# Mutating a minibinder against a histidine phosphatase family protein

The target, a histidine phosphatase family protein from Propionibacteriales: MRHGKAEQFAASDHERRLTERGVADATEAGRWVRAHDKLPDHALVSSAQRTLGTWAAFADGAGCDLEPVVDRALYSAGTDAALEILRTVPADAARVIVIGHNPTMAYLVHLLDDGGADPEVFAEVSAGYPTSALAVLEVESPWDQLDVAGARIAAFHVGRG

The starting binder, a 90-residue miniprotein: QSSESERRRIRLLNALRHMVALFREEESNSESSDDDSDDSDVSSDDSVDEEFFEDDFFKHLVRRFIRYFERSGVTLTEDELLALIRQFLQ

Here is the predicted structure of the unmutated complex.
């Protein structure tokens, strides 16, 4: 998931906070996940204020009481680094959410894609990965063996509250 | 029907254009867009960079688009798809 809409100005880029629009959009994405039976049992969240705010709004909308793993490495991660972080997910986690930044969030979806998605869903993901965009991928491997082309894109939803 | 199939092809072409633009922006600027802007109206007139086409992630992306075009009833060779990408970069 890419973070919600953030304010353009803050003391630093890391400290940029969600707008009211960004909170509403991330909250709706959480409601969508609950309605579609996609609730996560593990969360990896970048340390930036906007990704932390996105998680808080998402969790509120989803009605989930999950403690996220906050990782500063996700703030500056490239695509390969983000895949390495995914491999650290506990083996017993059934569904993980990653909340981070573009272009890495968009590229990670394409890196993991096995070519088996519905072409319409692939086209939607590829045509833009806006704020509060959520791609759902199905993974068959253990997390520590997750690799390039190791997932199937199952759904795409853009949170709009 | 041909209009539904044509709409799928157009969506895949627009998706390809967007991904190429995003990948090029990352190459030209190490401070890749982490902003909350959903709208990018950035045109580039730069000539094709051969290093761009040698990137492993870019090659992966090309193979995926070939697969999805094929599944949508459009057979494209790698050379044909690369030619389309070169047109998008102009």
């Amino acid at each position: 998931m890419r973070h919600g809409k953030a304010e353009q100005f803050a003391a630093s880029d890391h400290e940029r906070r969600l707008t009211e629009r960004g909170v509403a959009d991330a909250t709706e994405a959480g409601r969508w996940v609950r309605a579609h039976d996609k609730l996560p049992d593990h969360a990896l969240v970048s340390s930036a204020q906007r990704t932390l705010g996105t998680w808080a709004a998402f969790a509120d909308g989803a009605g989930c009481d999950l403690e996220p793993v906050v990782d500063r490495a996700l703030y500056s991660a490239g695509t390969d680094a983000a895949l390495e972080i995914l491999r650290t997910v506990p083996a017993d986690a059934a569904r993980v959410i990653v909340i981070g930044h573009n272009p890495t969030m968009a590229y990670l979806v394409h890196l993991l894609d096995d070519g088996g998605a519905d072409p319409e869903v692939f086209a939607e993901v590829s045509a833009g990965y806006p704020t509060s965009a959520l791609a759902v991928l199905e993974v068959e491997s253990p997390w520590d063996q997750l690799d390039v082309a190791g997932a199937r894109i199952a759904a795409f939803h853009v949170g709009r509250g | 029907q041909s209009s539904e199939s044509e709409r799928r092809r157009i969506r895949l072409l627009n998706a390809l254009r967007h991904m190429v633009a995003l990948f090029r922006e990352e190459e030209s600027n190490s401070e890749s867009s982490d902003d909350d802007s959903d709208d990018s109206d950035v045109s580039s007139d730069d000539s094709v960079d051969e290093e761009f086409f040698e990137d492993d992630f870019f090659k992966h992306l090309v193979r995926r688009f070939i697969r999805y075009f094929e599944r949508s009833g459009v057979t494209l060779t790698e050379d044909e798809l690369l030619a389309l990408i070169r047109q998008f970069l102009q």

The site centres on two helical stretches of the target, one carrying Y107, H110 and L111, the other running from P119 to A127, with the D113–D118 loop between them. Binder helix 1 lies across both stretches, while helix 3 follows the first into the loop. Residues numbered above 100 always belong to the target.

Every structure and binding outcome described here is a computational prediction, and none has been measured. Each candidate is made from the best design so far, called the parent, and compared with it.

Candidate 1. M19→F is a poorer predicted binder. From helix 1, methionine reaches target Y107, H110 and S126, bridging the two stretches. Phenylalanine keeps Y107 and H110 but lets go of S126, and new contacts from binder D34 to target H3 and N102 do not make up for the change. A flexible chain probably fits this space better than a rigid ring, and M19 stays.

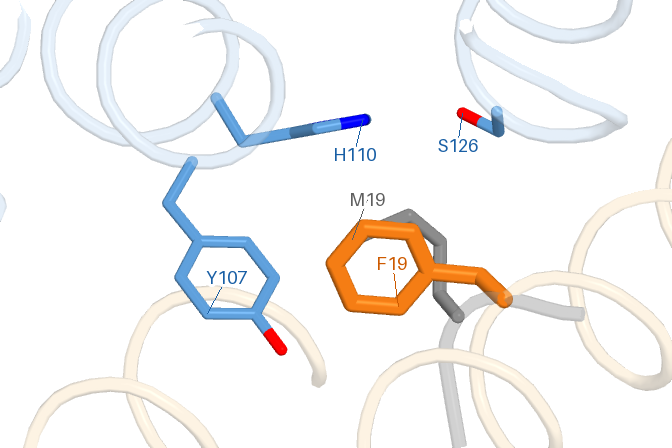
M19→F beside target Y107, H110 and S126, with the old side chain in gray, the new one in orange and target residues in blue. Here and below, any dashes link polar atoms that lie close in one sampled model; some don't hold up in repeat predictions, and the text doesn't count them.

Candidate 2. A15→D is predicted to be severely damaging, and the binder can no longer be placed reliably. The alanine, in helix 1, sits against target A123, S126 and A127. Such small residues let the helices approach closely, likely leaving neither room nor a charge partner for aspartate.

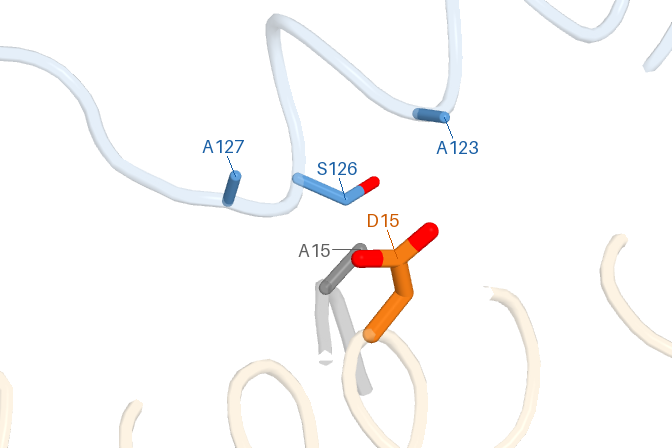
A15→D with target A123, S126 and A127.

Candidate 3. F65→L ranks lower. Both side chains touch target F122 from helix 3, but with leucine, binder R8, L12 and A15 lose their respective contacts with E120, A123 and A127, even as binder H60 gains hydrogen bonds. The larger ring may help seat both binder helices, and it is retained.

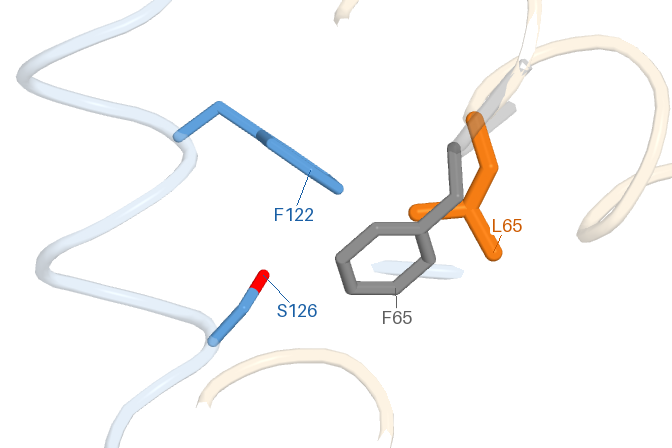
F65→L near target F122 and S126.

Candidate 4. R64→Y brings a large predicted loss, with no trustworthy model of the complex. Arginine in helix 3 hydrogen-bonds to the backbone of target D113 and lies along D113, D114 and G115. A bulky, stiff ring may be unable to follow this acidic loop.

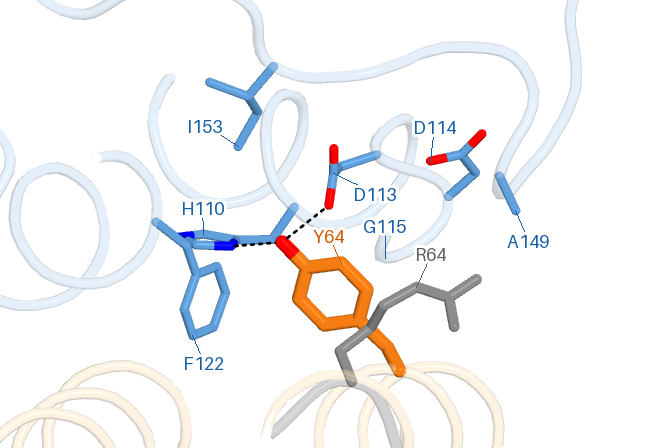
R64→Y among target H110, D113, D114, G115 and F122.

Candidate 5. L22→G/F65→L/R71→L is predicted to diminish binding sharply, leaving the docking uncertain. In the parent, L22 covers target Y107, F65 meets F122, and R71 hydrogen-bonds to the backbone of G115 and A117. Glycine has no side chain to offer, and leucine cannot replace arginine's bonds. F65→L alone costs less, so the other mutations probably add harm, in unknown shares.

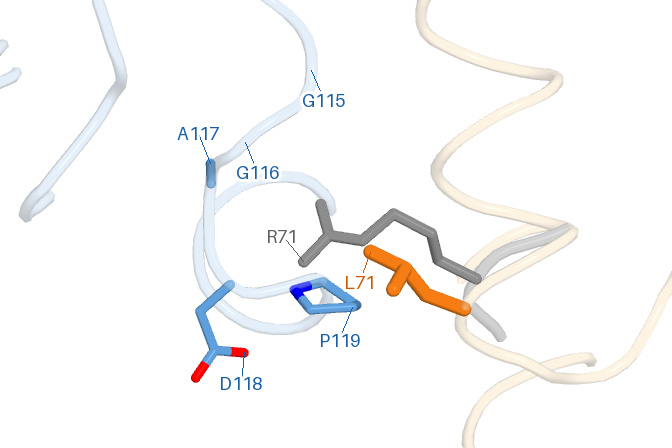
R71→L beside the target segment from G115 to P119.

Candidate 6. D34→S is predicted to be tolerated, ranking about level with the parent. This loop aspartate forms a salt bridge with target R50 and a hydrogen bond with H101, but also sits near the like charge of target D13. Serine makes no consistent contact. The loop's interactions apparently add little overall, and the parent keeps D34.

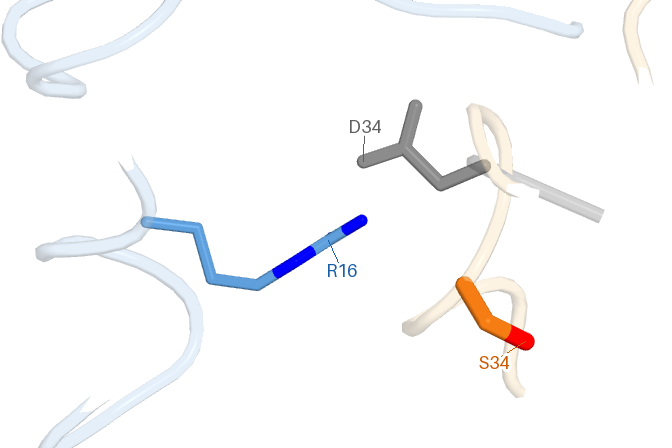
D34→S near target R16, with the old binder overlaid on the new pose.

Candidate 7. R8→M is predicted to boost binding. Arginine, early in helix 1, rests against target E120 without forming a salt bridge. Methionine keeps that contact and adds P119, whose nonpolar ring plausibly suits an uncharged, greasy neighbour. This candidate becomes the parent.

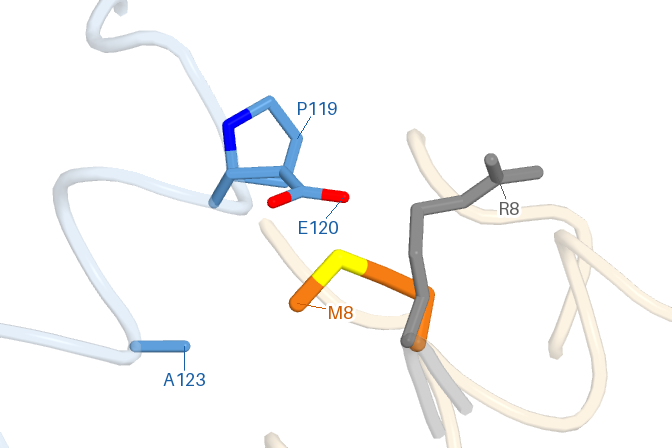
R8→M with target P119, E120 and A123.

Candidate 8. Y68→Q ranks far lower. From helix 3, tyrosine hydrogen-bonds to target D113 and the A117 backbone while nestling against G115, P119 and F122. Glutamine holds on to just the A117 bond and the F122 contact. The loop seems to need a broad ring with a polar tip, so Y68 remains.

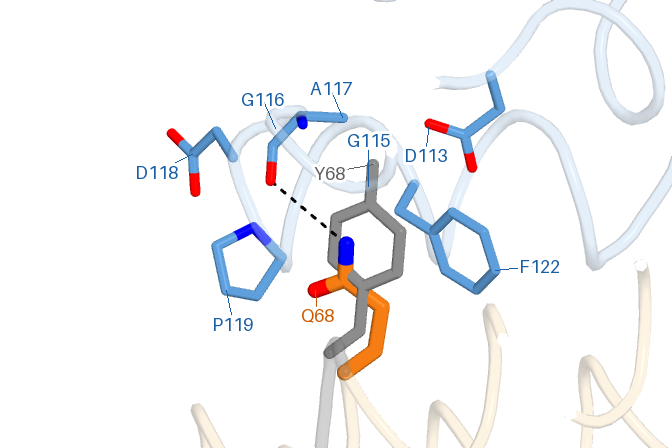
Y68→Q amid target D113, G115, A117, P119 and F122.

Candidate 9. E26→F/L61→Y/R67→L is a much poorer predicted binder. In helix 1, F26 keeps the glutamate's contact with target P103 and adds Y107. In helix 3, Y61 still meets H110 and L67 still meets G115, although binder R64 loses its own G115 contact. These modest shifts do not explain so large a drop, and no single mutation can be blamed.

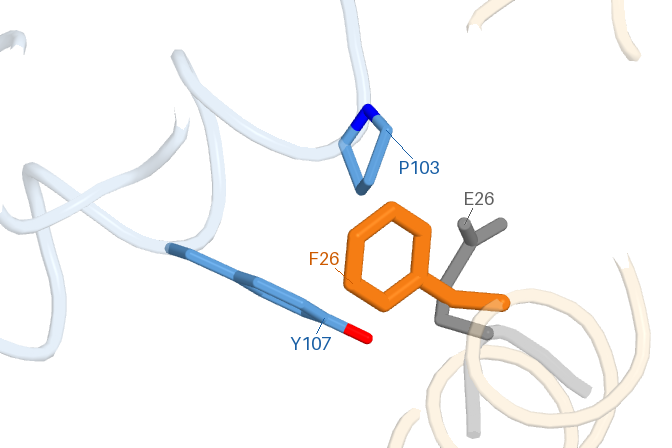
E26→F next to target P103 and Y107.

Candidate 10. F23→I is predicted to be advantageous. Both residues lean on target Y107 from helix 1, so the contacts alone do not show why. A compact aliphatic side chain may sit more comfortably against the tyrosine than a second ring does. I23 joins M8 in the new parent.

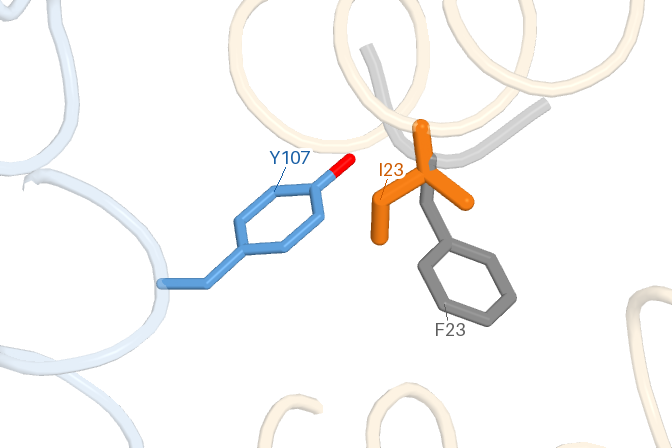
F23→I beside target Y107.

Candidate 11. R71→E produces a steep predicted loss. Arginine in helix 3 donates hydrogen bonds to the backbone of target G115 and A117 and touches G116 and P119. Glutamate retains only P119. It cannot donate to backbone carbonyls, and its charge is probably unwelcome beside an acidic loop. R71 is kept.

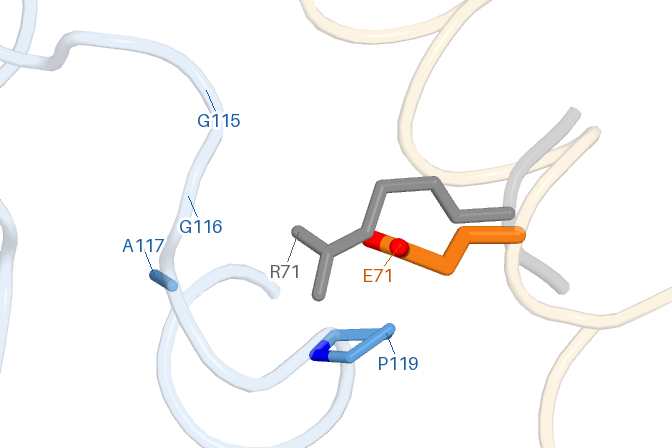
R71→E with target G115, G116, A117 and P119.

Candidate 12. L61→P is predicted to be highly damaging, and no dependable binding pose emerges. Leucine rests on target H110 from within helix 3. Proline lacks the amide hydrogen a helix needs, so it likely distorts the segment that presents F57, R64, F65 and Y68 to the target.

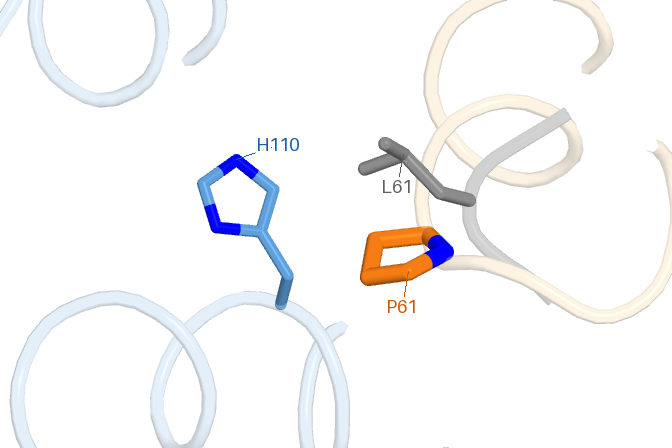
L61→P near target H110, with the variant overlaid on the earlier design's pose.

Candidate 13. R11→S/Y68→F/S72→K ranks far below the parent, and the binder's position becomes unclear. Serine is too short for the salt bridges that R11 makes from helix 1 to target E120 and E124. Phenylalanine lacks the hydroxyl that Y68 uses for hydrogen bonding in the loop, and lysine replaces a serine that only grazes P119. Any of these could contribute.

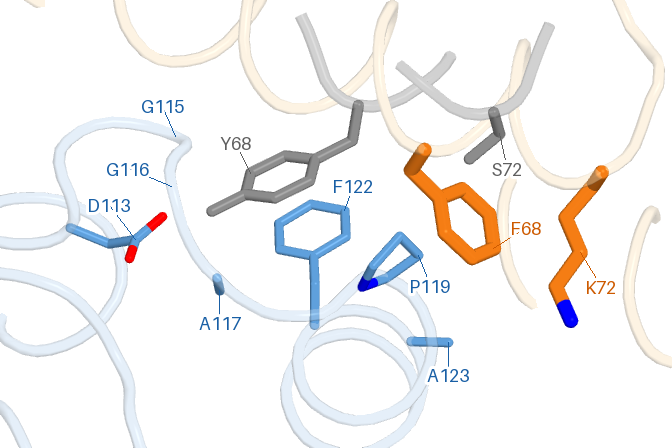
Y68→F and S72→K around target D113, G115, A117, P119 and F122.

Candidate 14. F65→R is predicted to diminish binding greatly, again without a credible complex. A charged group replaces the ring that meets target F122. Together with the milder loss from leucine, this suggests that the position needs a nonpolar side chain, preferably a large aromatic one.

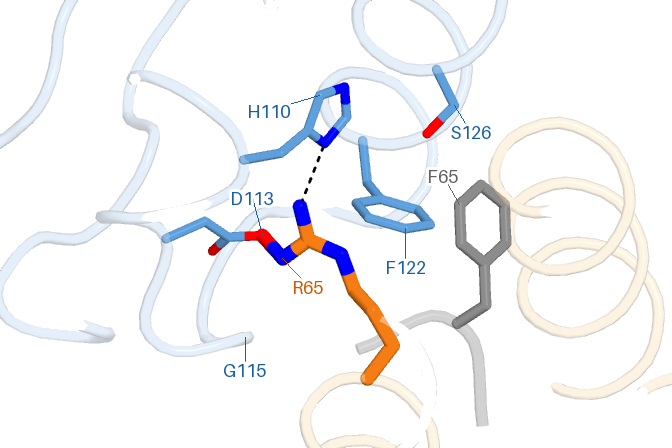
F65→R among target H110, D113, F122 and S126.

Candidate 15. A15→G/E26→D/R64→N is a better predicted binder. G15 gives up target A123 and only brushes S126 and A127. D26 keeps P103 and adds a hydrogen bond to Y107, while N64 preserves the bond to the D113 backbone but leaves D114. Elsewhere, binder R11 gains the E120 backbone and A123, the backbone of binder L22 bonds to Y107, and binder H18 loses its bond to A127. Helix 1 may be settling into a better fit, though no one mutation can be credited. All three pass into the parent.

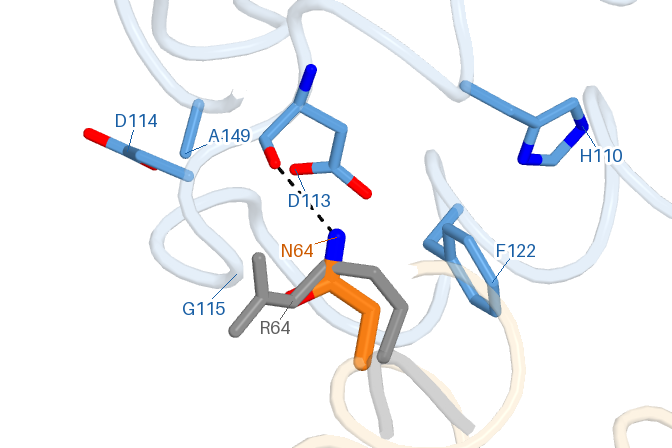
R64→N with target H110, D113, D114 and G115.

Candidate 16. I23→H/D26→Y/F57→N gives a predicted loss. H23 touches and hydrogen-bonds to target Y107, but Y26 leaves P103 and Y107 for target G78 and T79. In helix 3, N57 keeps Y107 and L111 yet loses H110. Binder M19 also slips off Y107 and S126, and L12 off A123. The new contacts seem a poor trade for the central ones, and the parent stands.

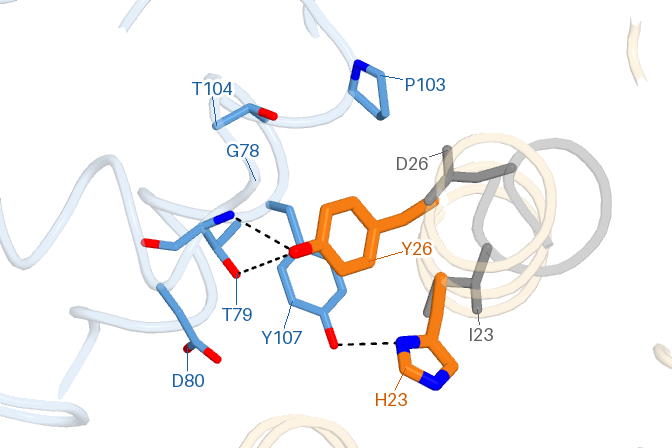
D26→Y and I23→H near target G78, T79, P103 and Y107.

Candidate 17. I23→H alone also ranks lower. Isoleucine's side-chain contact with target Y107 gives way to a hydrogen bond from the binder backbone, and binder D26 loses its own bond to that tyrosine. This mutation could therefore explain at least part of the previous loss. Since isoleucine outranks both phenylalanine and histidine, an aliphatic side chain appears to suit the spot better than a ring.

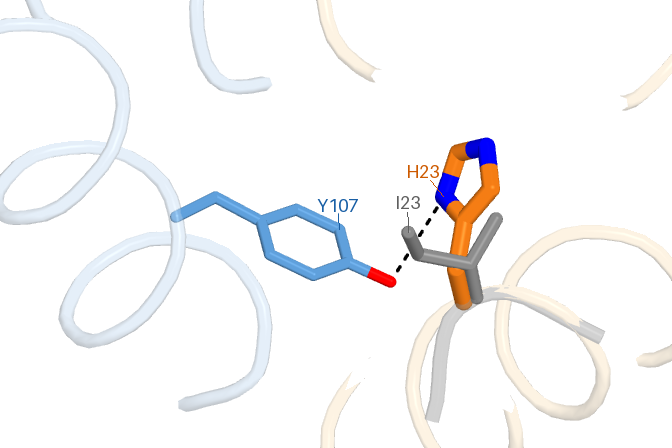
I23→H beside target Y107.

The best design overall is candidate 15, which carries R8→M/A15→G/F23→I/E26→D/R64→N. It is a far better predicted binder than the starting design, and its interface is modelled with confidence.

Its sequence: QSSESERMRIRLLNGLRHMVALIREDESNSESSDDDSDDSDVSSDDSVDEEFFEDDFFKHLVRNFIRYFERSGVTLTEDELLALIRQFLQ

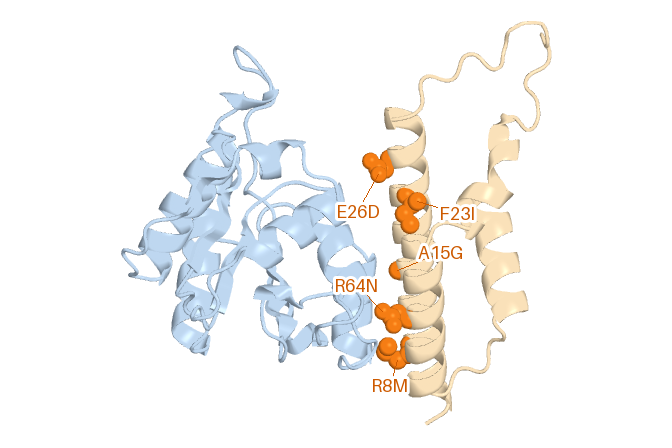
The whole final complex, with the target in pale blue, the binder in pale orange and side chains that differ from the start as orange spheres.

On helix 1, the predictions favor methionine at position 8 beside target P119, a flexible methionine at 19 spanning Y107, H110 and S126, and a compact aliphatic residue at 23 against Y107. Position 15 appears to need a very small, uncharged residue. L22 and D26 complete the surroundings of Y107, and R11 pairs with E120, although none of these is tested alone.

On helix 3, the predictions favor phenylalanine at 65 against target F122, with nonpolar F57 and L61 retained over H110. The target's loop is best met by hydrogen-bond donors: tyrosine at 68, arginine at 71, and arginine or asparagine at 64. Binder loop position 34 seems to matter little.

The changes to avoid, by these predictions, are acidic residues at 15 or 71, a charged or smaller residue at 65, rings at 19, 23 or 64, glutamine in place of Y68, and proline within helix 3.